The target is the TUG ubiquitin-like domain-containing protein from Neoptera.

Target sequence: MAGSKTIIVLAPNFKRQSVKVSPNTTILQILEEVCKKQDLNPEEYDIKHHNHVLDPSTIVRFSGLPNNAQLEMITSKKIRQESAITLGLQLESGSRPMGDFLPSGW

Starting nanobody, numbered sequentially along the chain: QVQLVETGGGLVQPGGSLRLSCTASGFTLEFYRTTWYRQAPGKQRELVAVIRGLSGGTNYTDSVRGRFTISRDNTKNMVYLQMNSLKPEDTAVYYCNVRIVNSWGQGTQVTVSS

Computed backbone of the complex, before any changes:
Amino acid sequence: MAGSKTIIVLAPNFKRQSVKVSPNTTILQILEEVCKKQDLNPEEYDIKHHNHVLDPSTIVRFSGLPNNAQLEMITSKKIRQESAITLGLQLESGSRPMGDFLPSGW
Amino acid sequence: QVQLVETGGGLVQPGGSLRLSCTASGFTLEFYRTTWYRQAPGKQRELVAVIRGLSGGTNYTDSVRGRFTISRDNTKNMVYLQMNSLKPEDTAVYYCNVRIVNSWGQGTQVTVSS
Repeated sequence: MAGSKTIIVLAPNFKRQSVKVSPNTTILQILEEVCKKQDLNPEEYDIKHHNHVLDPSTIVRFSGLPNNAQLEMITSKKIRQESAITLGLQLESGSRPMGDFLPSGW
Repeated sequence: QVQLVETGGGLVQPGGSLRLSCTASGFTLEFYRTTWYRQAPGKQRELVAVIRGLSGGTNYTDSVRGRFTISRDNTKNMVYLQMNSLKPEDTAVYYCNVRIVNSWGQGTQVTVSS
């Protein structure tokens, strides 16, 4: 009711998909709904708005997105690494990003 | 809002079993590769097991292959790590992760000692 919105997503096949959302819907859930309808893998995509890639954990209530906001799916900029995985201690010695360095087959 | 929570650790004797759980909120685990890691005191965090999104293909590090099984229950939005034939060298804090969750949770402690 109050706070309900419609979000428009441009899918990679150039089709626009309407998604009804609630205030607590995450950007990731919007991506998931479009991917279900288009038979796409949400792991391969990010969502952008006005040339800004949105944080997938953002909820609609705090997103600043207007009703009928136009979002676009883009290919995720994941870097595939065939070399060894590097892991770091995140509590005492600092940290290294992990998500970009998975070995082939993982 | 988007998070993963690890549970199920504990103290167990060598040869025992534990089942770890990874519970997701704010997204659907089925779509994504979920990875279990572990970190023993004084050691670097290491890969343990992976379950791929959608197809559910799995892989394991050599030291746990045949003893640990990763699985997913899509109706509960959970991933499990069944750990059998536990050894003292399996003692560690265990973490689950998915690409979109870039911070580490608290993990769940597994202690294997006689």

Every structure and binding outcome here is computed rather than measured.

## Step 1: R99L

The thing to know about R99L is that it leaves predicted binding about the same. In CDR3, Arg99 hydrogen-bonds to the backbone of target Glu43 but sits near the like-charged Lys78. Leucine rests against that lysine in a shifted pose, perhaps trading a bond for relief from repulsion. The starting design stays.

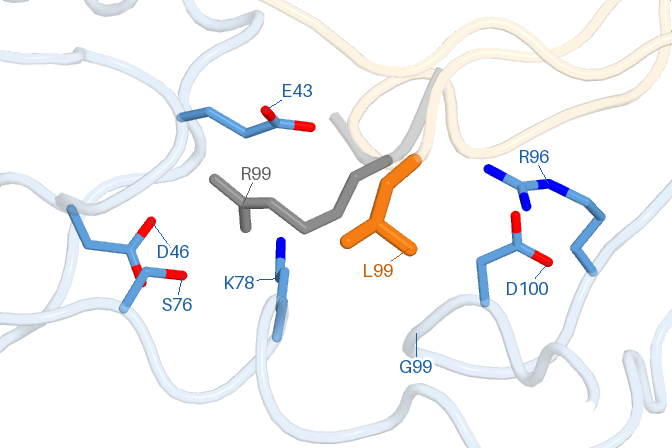
R99L near target Glu43 and Lys78, with the old side chain gray, the new one orange and target residues blue. The close-ups each come from a single predicted structure, whose polar contacts are dashed; the text goes by what most predictions agree on, which may be fewer bonds.

## Step 2: F27R/R33E

Our model suggests that F27R/R33E severely hinders recognition, leaving no reliable pose. In CDR1, Phe27 lies against target Leu28, while Arg33 contacts target Glu43, Leu102 and Trp106. Putting charge against a leucine or an acid beside a glutamate could each be costly. We keep neither.

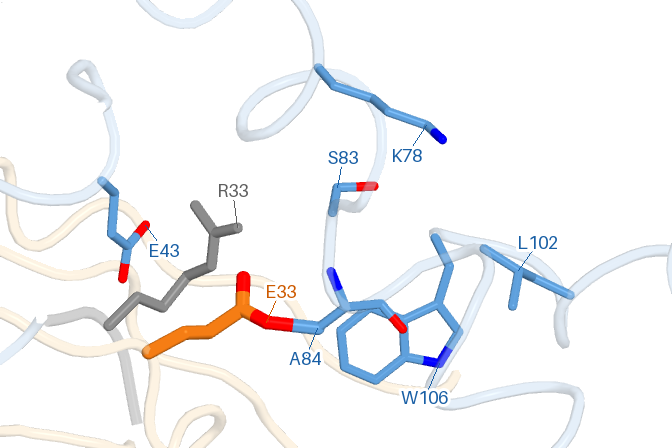
R33E with target Glu43, Lys78, Leu102 and Trp106.

## Step 3: Y32V/N59F

If I had to sum up the prediction for Y32V/N59F, it'd be much worse. Binder Tyr32 touches target Leu28, Pro42 and Glu43 and hydrogen-bonds to Glu32; Asn59 in CDR2 bonds to the backbone of target Gly105. Neither new side chain can make those bonds, and no convincing complex emerges, so both are dropped.

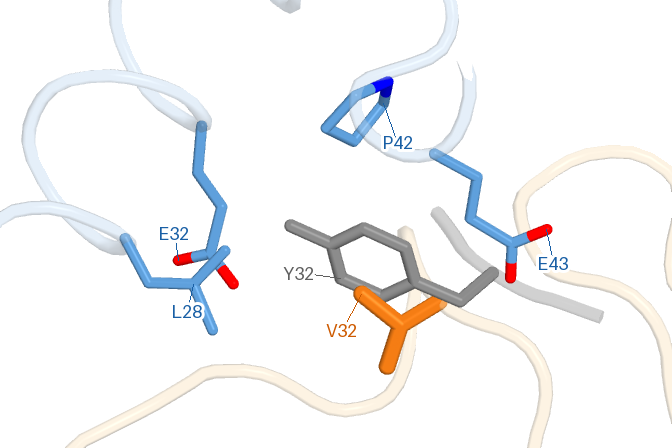
Y32V with target Leu28, Glu32, Pro42 and Glu43.

## Step 4: G26S

G26S is predicted to weaken the interaction drastically, with no dependable pose. Binder Gly26 makes a backbone hydrogen bond to target Thr26. Serine could in principle do likewise, so I suspect CDR1 needs glycine's conformational freedom or small size. Glycine stays.

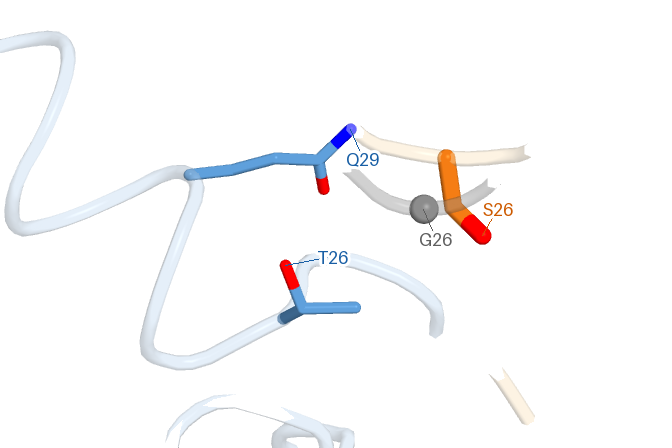
G26S beside target Thr26 and Gln29.

## Step 5: G26P/R52W

The model suggests that G26P/R52W greatly impairs recognition, and it cannot place the binder with confidence. Proline constrains the backbone that meets target Thr26, while tryptophan replaces the CDR2 arginine that bonds to the backbone of target Gly105 and Trp106. Given step 4, losing glycine might suffice. Both are discarded.

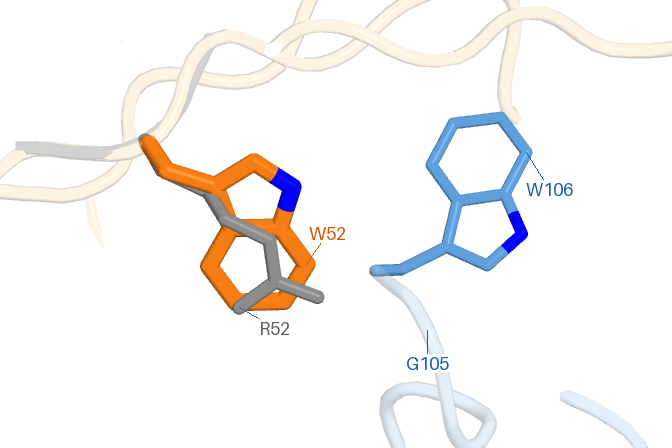
R52W overlaid on the earlier pose, with target Gly105 and Trp106.

## Step 6: N59W

In a word, the prediction for N59W is neutral. Tryptophan gives up the bond to target Gly105 but still leans on Trp106; the pose shifts, and binder Leu47 loses its Trp106 contact. We keep asparagine, although this tolerance for an aromatic points toward Y32V as the trouble in step 3.

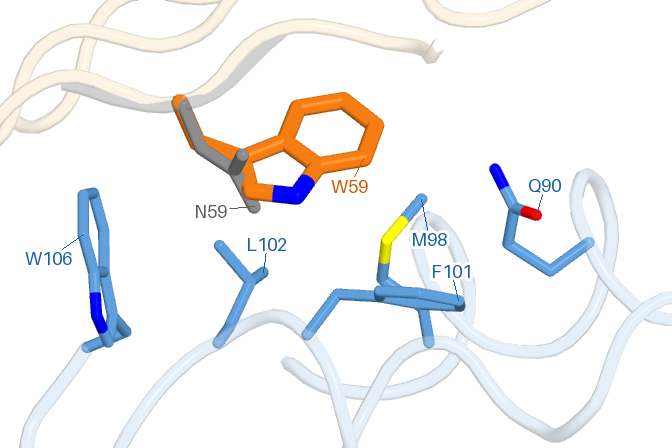
N59W with target Phe101, Leu102 and Trp106, the old binder overlaid on the new pose.

## Step 7: F31Y/S103Q

The thing to know about F31Y/S103Q is that it strengthens the predicted interaction. Tyr31 in CDR1 sits against target Glu32 and Pro42, as phenylalanine did. Gln103 in CDR3 grazes target Gly94 and Ser95, where serine had no steady contact.

Elsewhere, binder Asn97 gains a hydrogen bond to target Arg96, and binder Arg99 gains one to the backbone of target Tyr45 plus a salt bridge to Asp46. These may explain the gain, though neither edit can be credited alone. This becomes the best design so far.

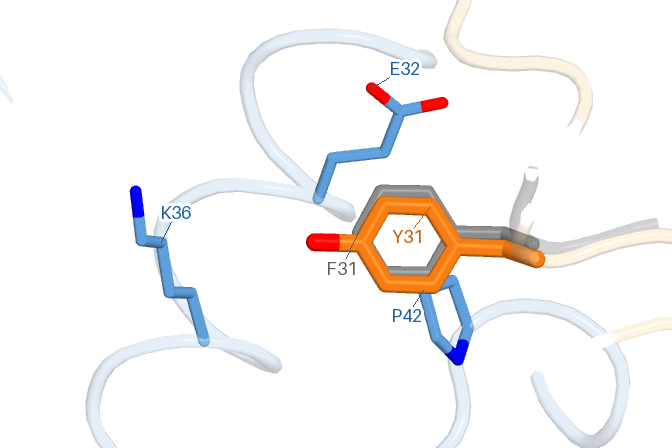
F31Y with target Glu32, Lys36 and Pro42.

## Step 8: R33N

Our model suggests that R33N hinders recognition. Binder Arg33, though close to target Lys78, now forms a salt bridge with target Asp100 and a backbone bond to Glu43. Asparagine retains only the Leu102 contact, and CDR2 loses its bonds to target Gly105. Reach and positive charge seem to matter here, so arginine stays.

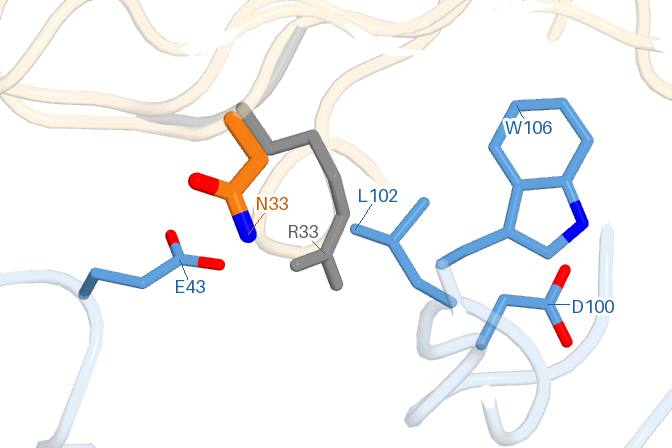
R33N with target Glu43, Asp100, Leu102 and Trp106.

## Step 9: Y32F

Summed up in a word, the forecast for Y32F is worse. The ring still meets target Leu28, Pro42 and Glu43, but the contact and hydrogen bond with target Glu32 disappear. Since only the hydroxyl is removed, that bond probably matters, and we retain tyrosine.

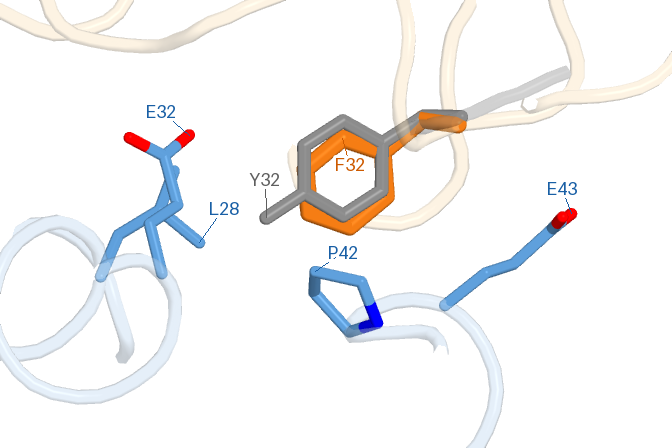
Y32F with target Leu28, Glu32, Pro42 and Glu43.

## Step 10: I100G

I100G strengthens the predicted interaction. This CDR3 isoleucine nestles against target Leu28 and Pro56; glycine instead makes a backbone hydrogen bond to target Asp100. The pose shifts, and binder Arg33 moves its salt bridge from Asp100 to target Glu82, while the bonds from binder Arg52 to Gly105 and Asn97 to Arg96 go. Removing bulk may let the loop settle more comfortably. Glycine joins the best design so far.

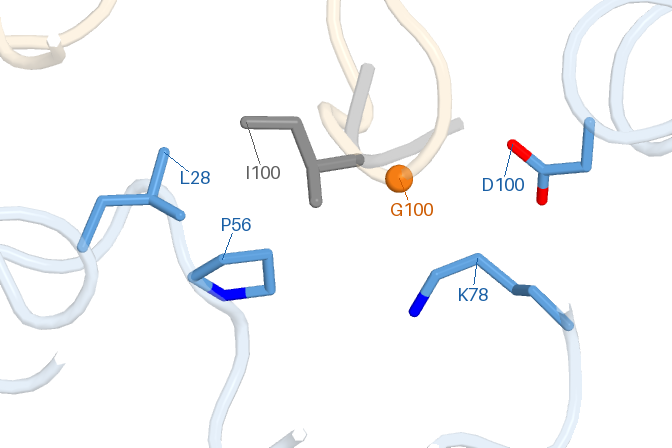
I100G with target Leu28, Pro56, Lys78 and Asp100.

## Step 11: G100L/N102S

The model suggests that G100L/N102S reduces recognition. Leucine restores the packing against target Leu28 and Pro56, and binder Ser102 hydrogen-bonds to target Asp55 and Arg96, which asparagine only brushed. But the pose moves, costing binder Gly26 its bond to Thr26 and Arg33 its bridge to Glu82. Leucine may reintroduce isoleucine's drawback, though it isn't tested alone. Neither is kept.

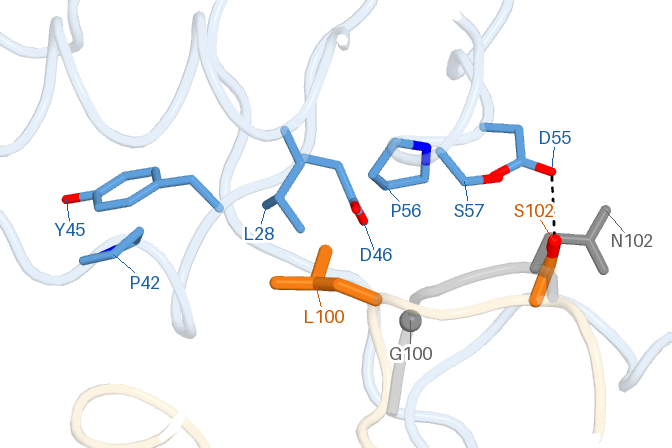
G100L/N102S with target Leu28, Asp55 and Pro56.

## Step 12: F27Q/G53N

I'd sum up the prediction for F27Q/G53N as far worse, with no credible pose. Glutamine removes the ring lying on target Leu28, and asparagine adds bulk where Gly53 in CDR2 just reaches target Glu43. Either could be responsible, and we drop both.

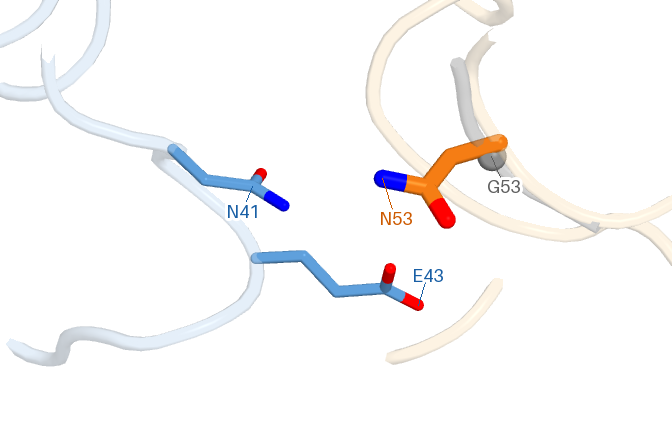
G53N overlaid on the earlier pose, with target Asn41 and Glu43.

## Step 13: V50T/G53A

The thing to know about V50T/G53A is that predicted binding weakens. Val50 in CDR2 touches target Leu102 and Trp106, whereas the more polar threonine keeps only Trp106. Ala53 skims target Glu43 as glycine did, and binder Arg33 loses its bond to the backbone of target Asp100. Poorer hydrophobic packing is plausible, but alanine may contribute. Neither carries forward.

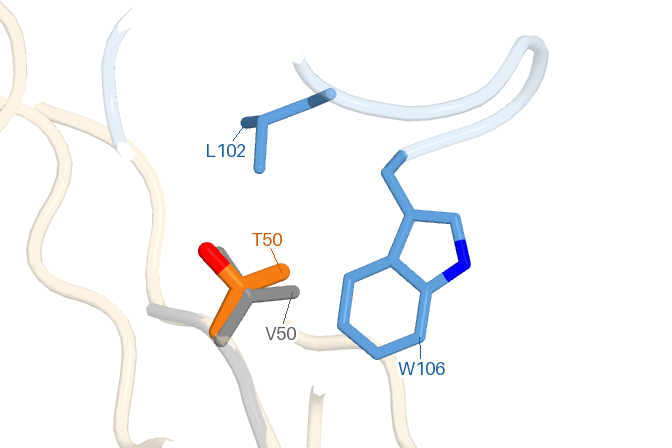
V50T with target Leu102 and Trp106.

## Step 14: R52G/G53W

Our model suggests that R52G/G53W badly disrupts recognition, yielding no trustworthy pose. Binder Arg52 can no longer bond to the backbone of target Trp106, and a large ring replaces the glycine near target Glu43. Lost bonding, crowding or an altered CDR2 shape could explain it. Both are set aside.

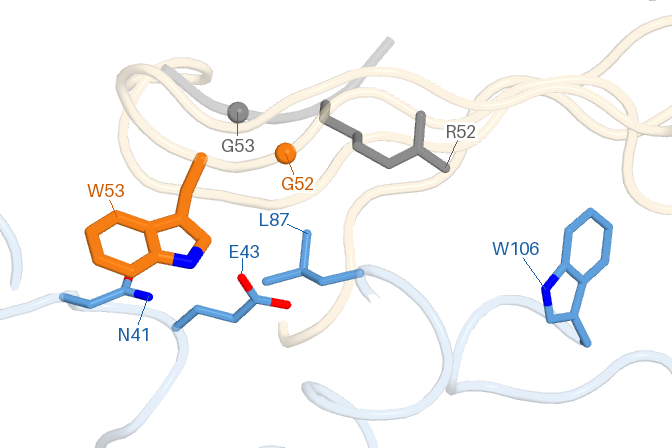
R52G/G53W with target Asn41, Glu43 and Trp106.

## Step 15: T35L/G100N

In a word, T35L/G100N is predicted to be better. Leu35 in CDR1 lightly touches target Leu102 and Trp106, where threonine grazed only Leu102. Binder Asn100 exchanges glycine's bond to target Asp100 for packing and a hydrogen bond at the Glu43 backbone.

Binder Arg33 also switches partners, forming a salt bridge with target Glu43 and a bond to the Trp106 backbone. This network around Glu43 may underlie the gain, and the pair enters the best design so far.

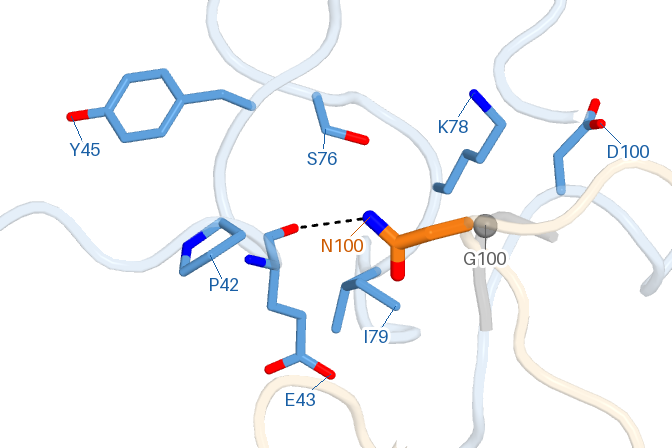
G100N with target Glu43, Tyr45, Lys78 and Asp100.

## Step 16: F27Y/L35Y

F27Y/L35Y is expected to weaken the interaction greatly. Binder Tyr27 still meets target Leu28, and Tyr35 rests on Trp106. However, the pose shifts, breaking the bonds from binder Arg52 to Trp106 and Asn100 to Glu43. The added bulk may displace the binder, though I can't say which tyrosine matters. We keep neither.

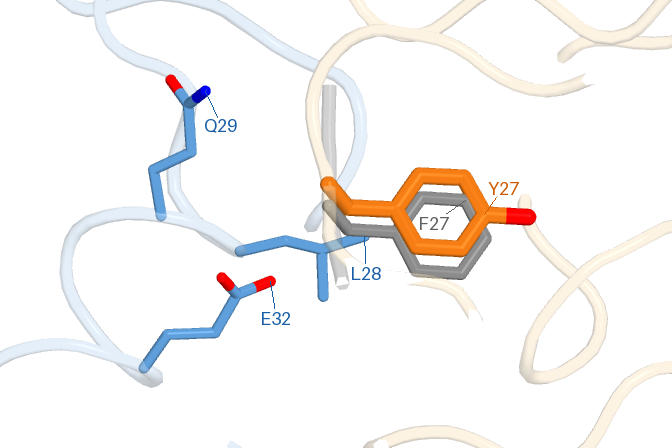
F27Y with target Leu28, Gln29 and Glu32.

## Step 17: R33L/R52W

The model suggests that R33L/R52W sharply hinders recognition, and no pose is convincing. Both binder arginines bond to the backbone of target Trp106, and Arg33 also forms the Glu43 salt bridge. Hydrophobic replacements probably cannot sustain that network, so the arginines stay.

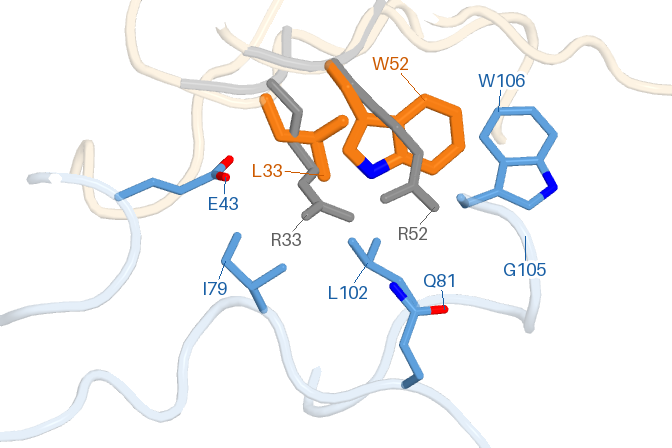
R33L/R52W overlaid on the earlier pose, with target Glu43, Ile79 and Trp106.

## What the target wants

The best design overall comes from step 15 and carries F31Y/T35L/I100N/S103Q. It is predicted to bind far better than the start, with a confidently modelled interface.

Final sequence: QVQLVETGGGLVQPGGSLRLSCTASGFTLEYYRTLWYRQAPGKQRELVAVIRGLSGGTNYTDSVRGRFTISRDNTKNMVYLQMNSLKPEDTAVYYCNVRNVNQWGQGTQVTVSS

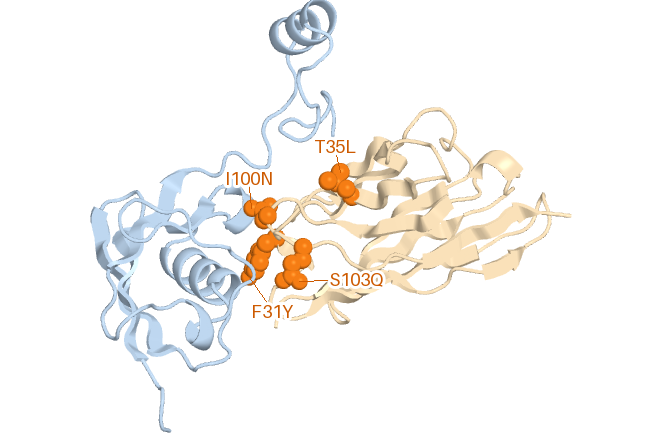
The final complex, with the target pale blue, the binder pale orange and side chains that differ from the start as orange spheres.

The predictions favor a CDR1 that keeps Gly26 at target Thr26, Phe27 on Leu28, and Thr28 and Tyr32 bonding to target Glu32, with Tyr31 against Pro42. Target Glu43 suits polar partners, namely the long, positive Arg33 and the compact Asn100.

Around target Trp106, the predictions favor hydrophobic packing from binder Leu47 and Val50, with Arg33 and Arg52 bonding to its backbone. Binder Arg99 and Asn59 bond to the backbone of target Lys78 and Gly105 respectively, though each tolerated a substitution early on, and binder Gln103 ends up bonding to target Ser57.

On the binder, they argue against replacing Gly26 or Arg33, removing the Tyr32 hydroxyl, or putting a branched hydrophobic residue at 100. Changes at 27, 50, 52 and 53, and tyrosine at 35, also fare poorly, but only in paired edits, so those warnings are less certain.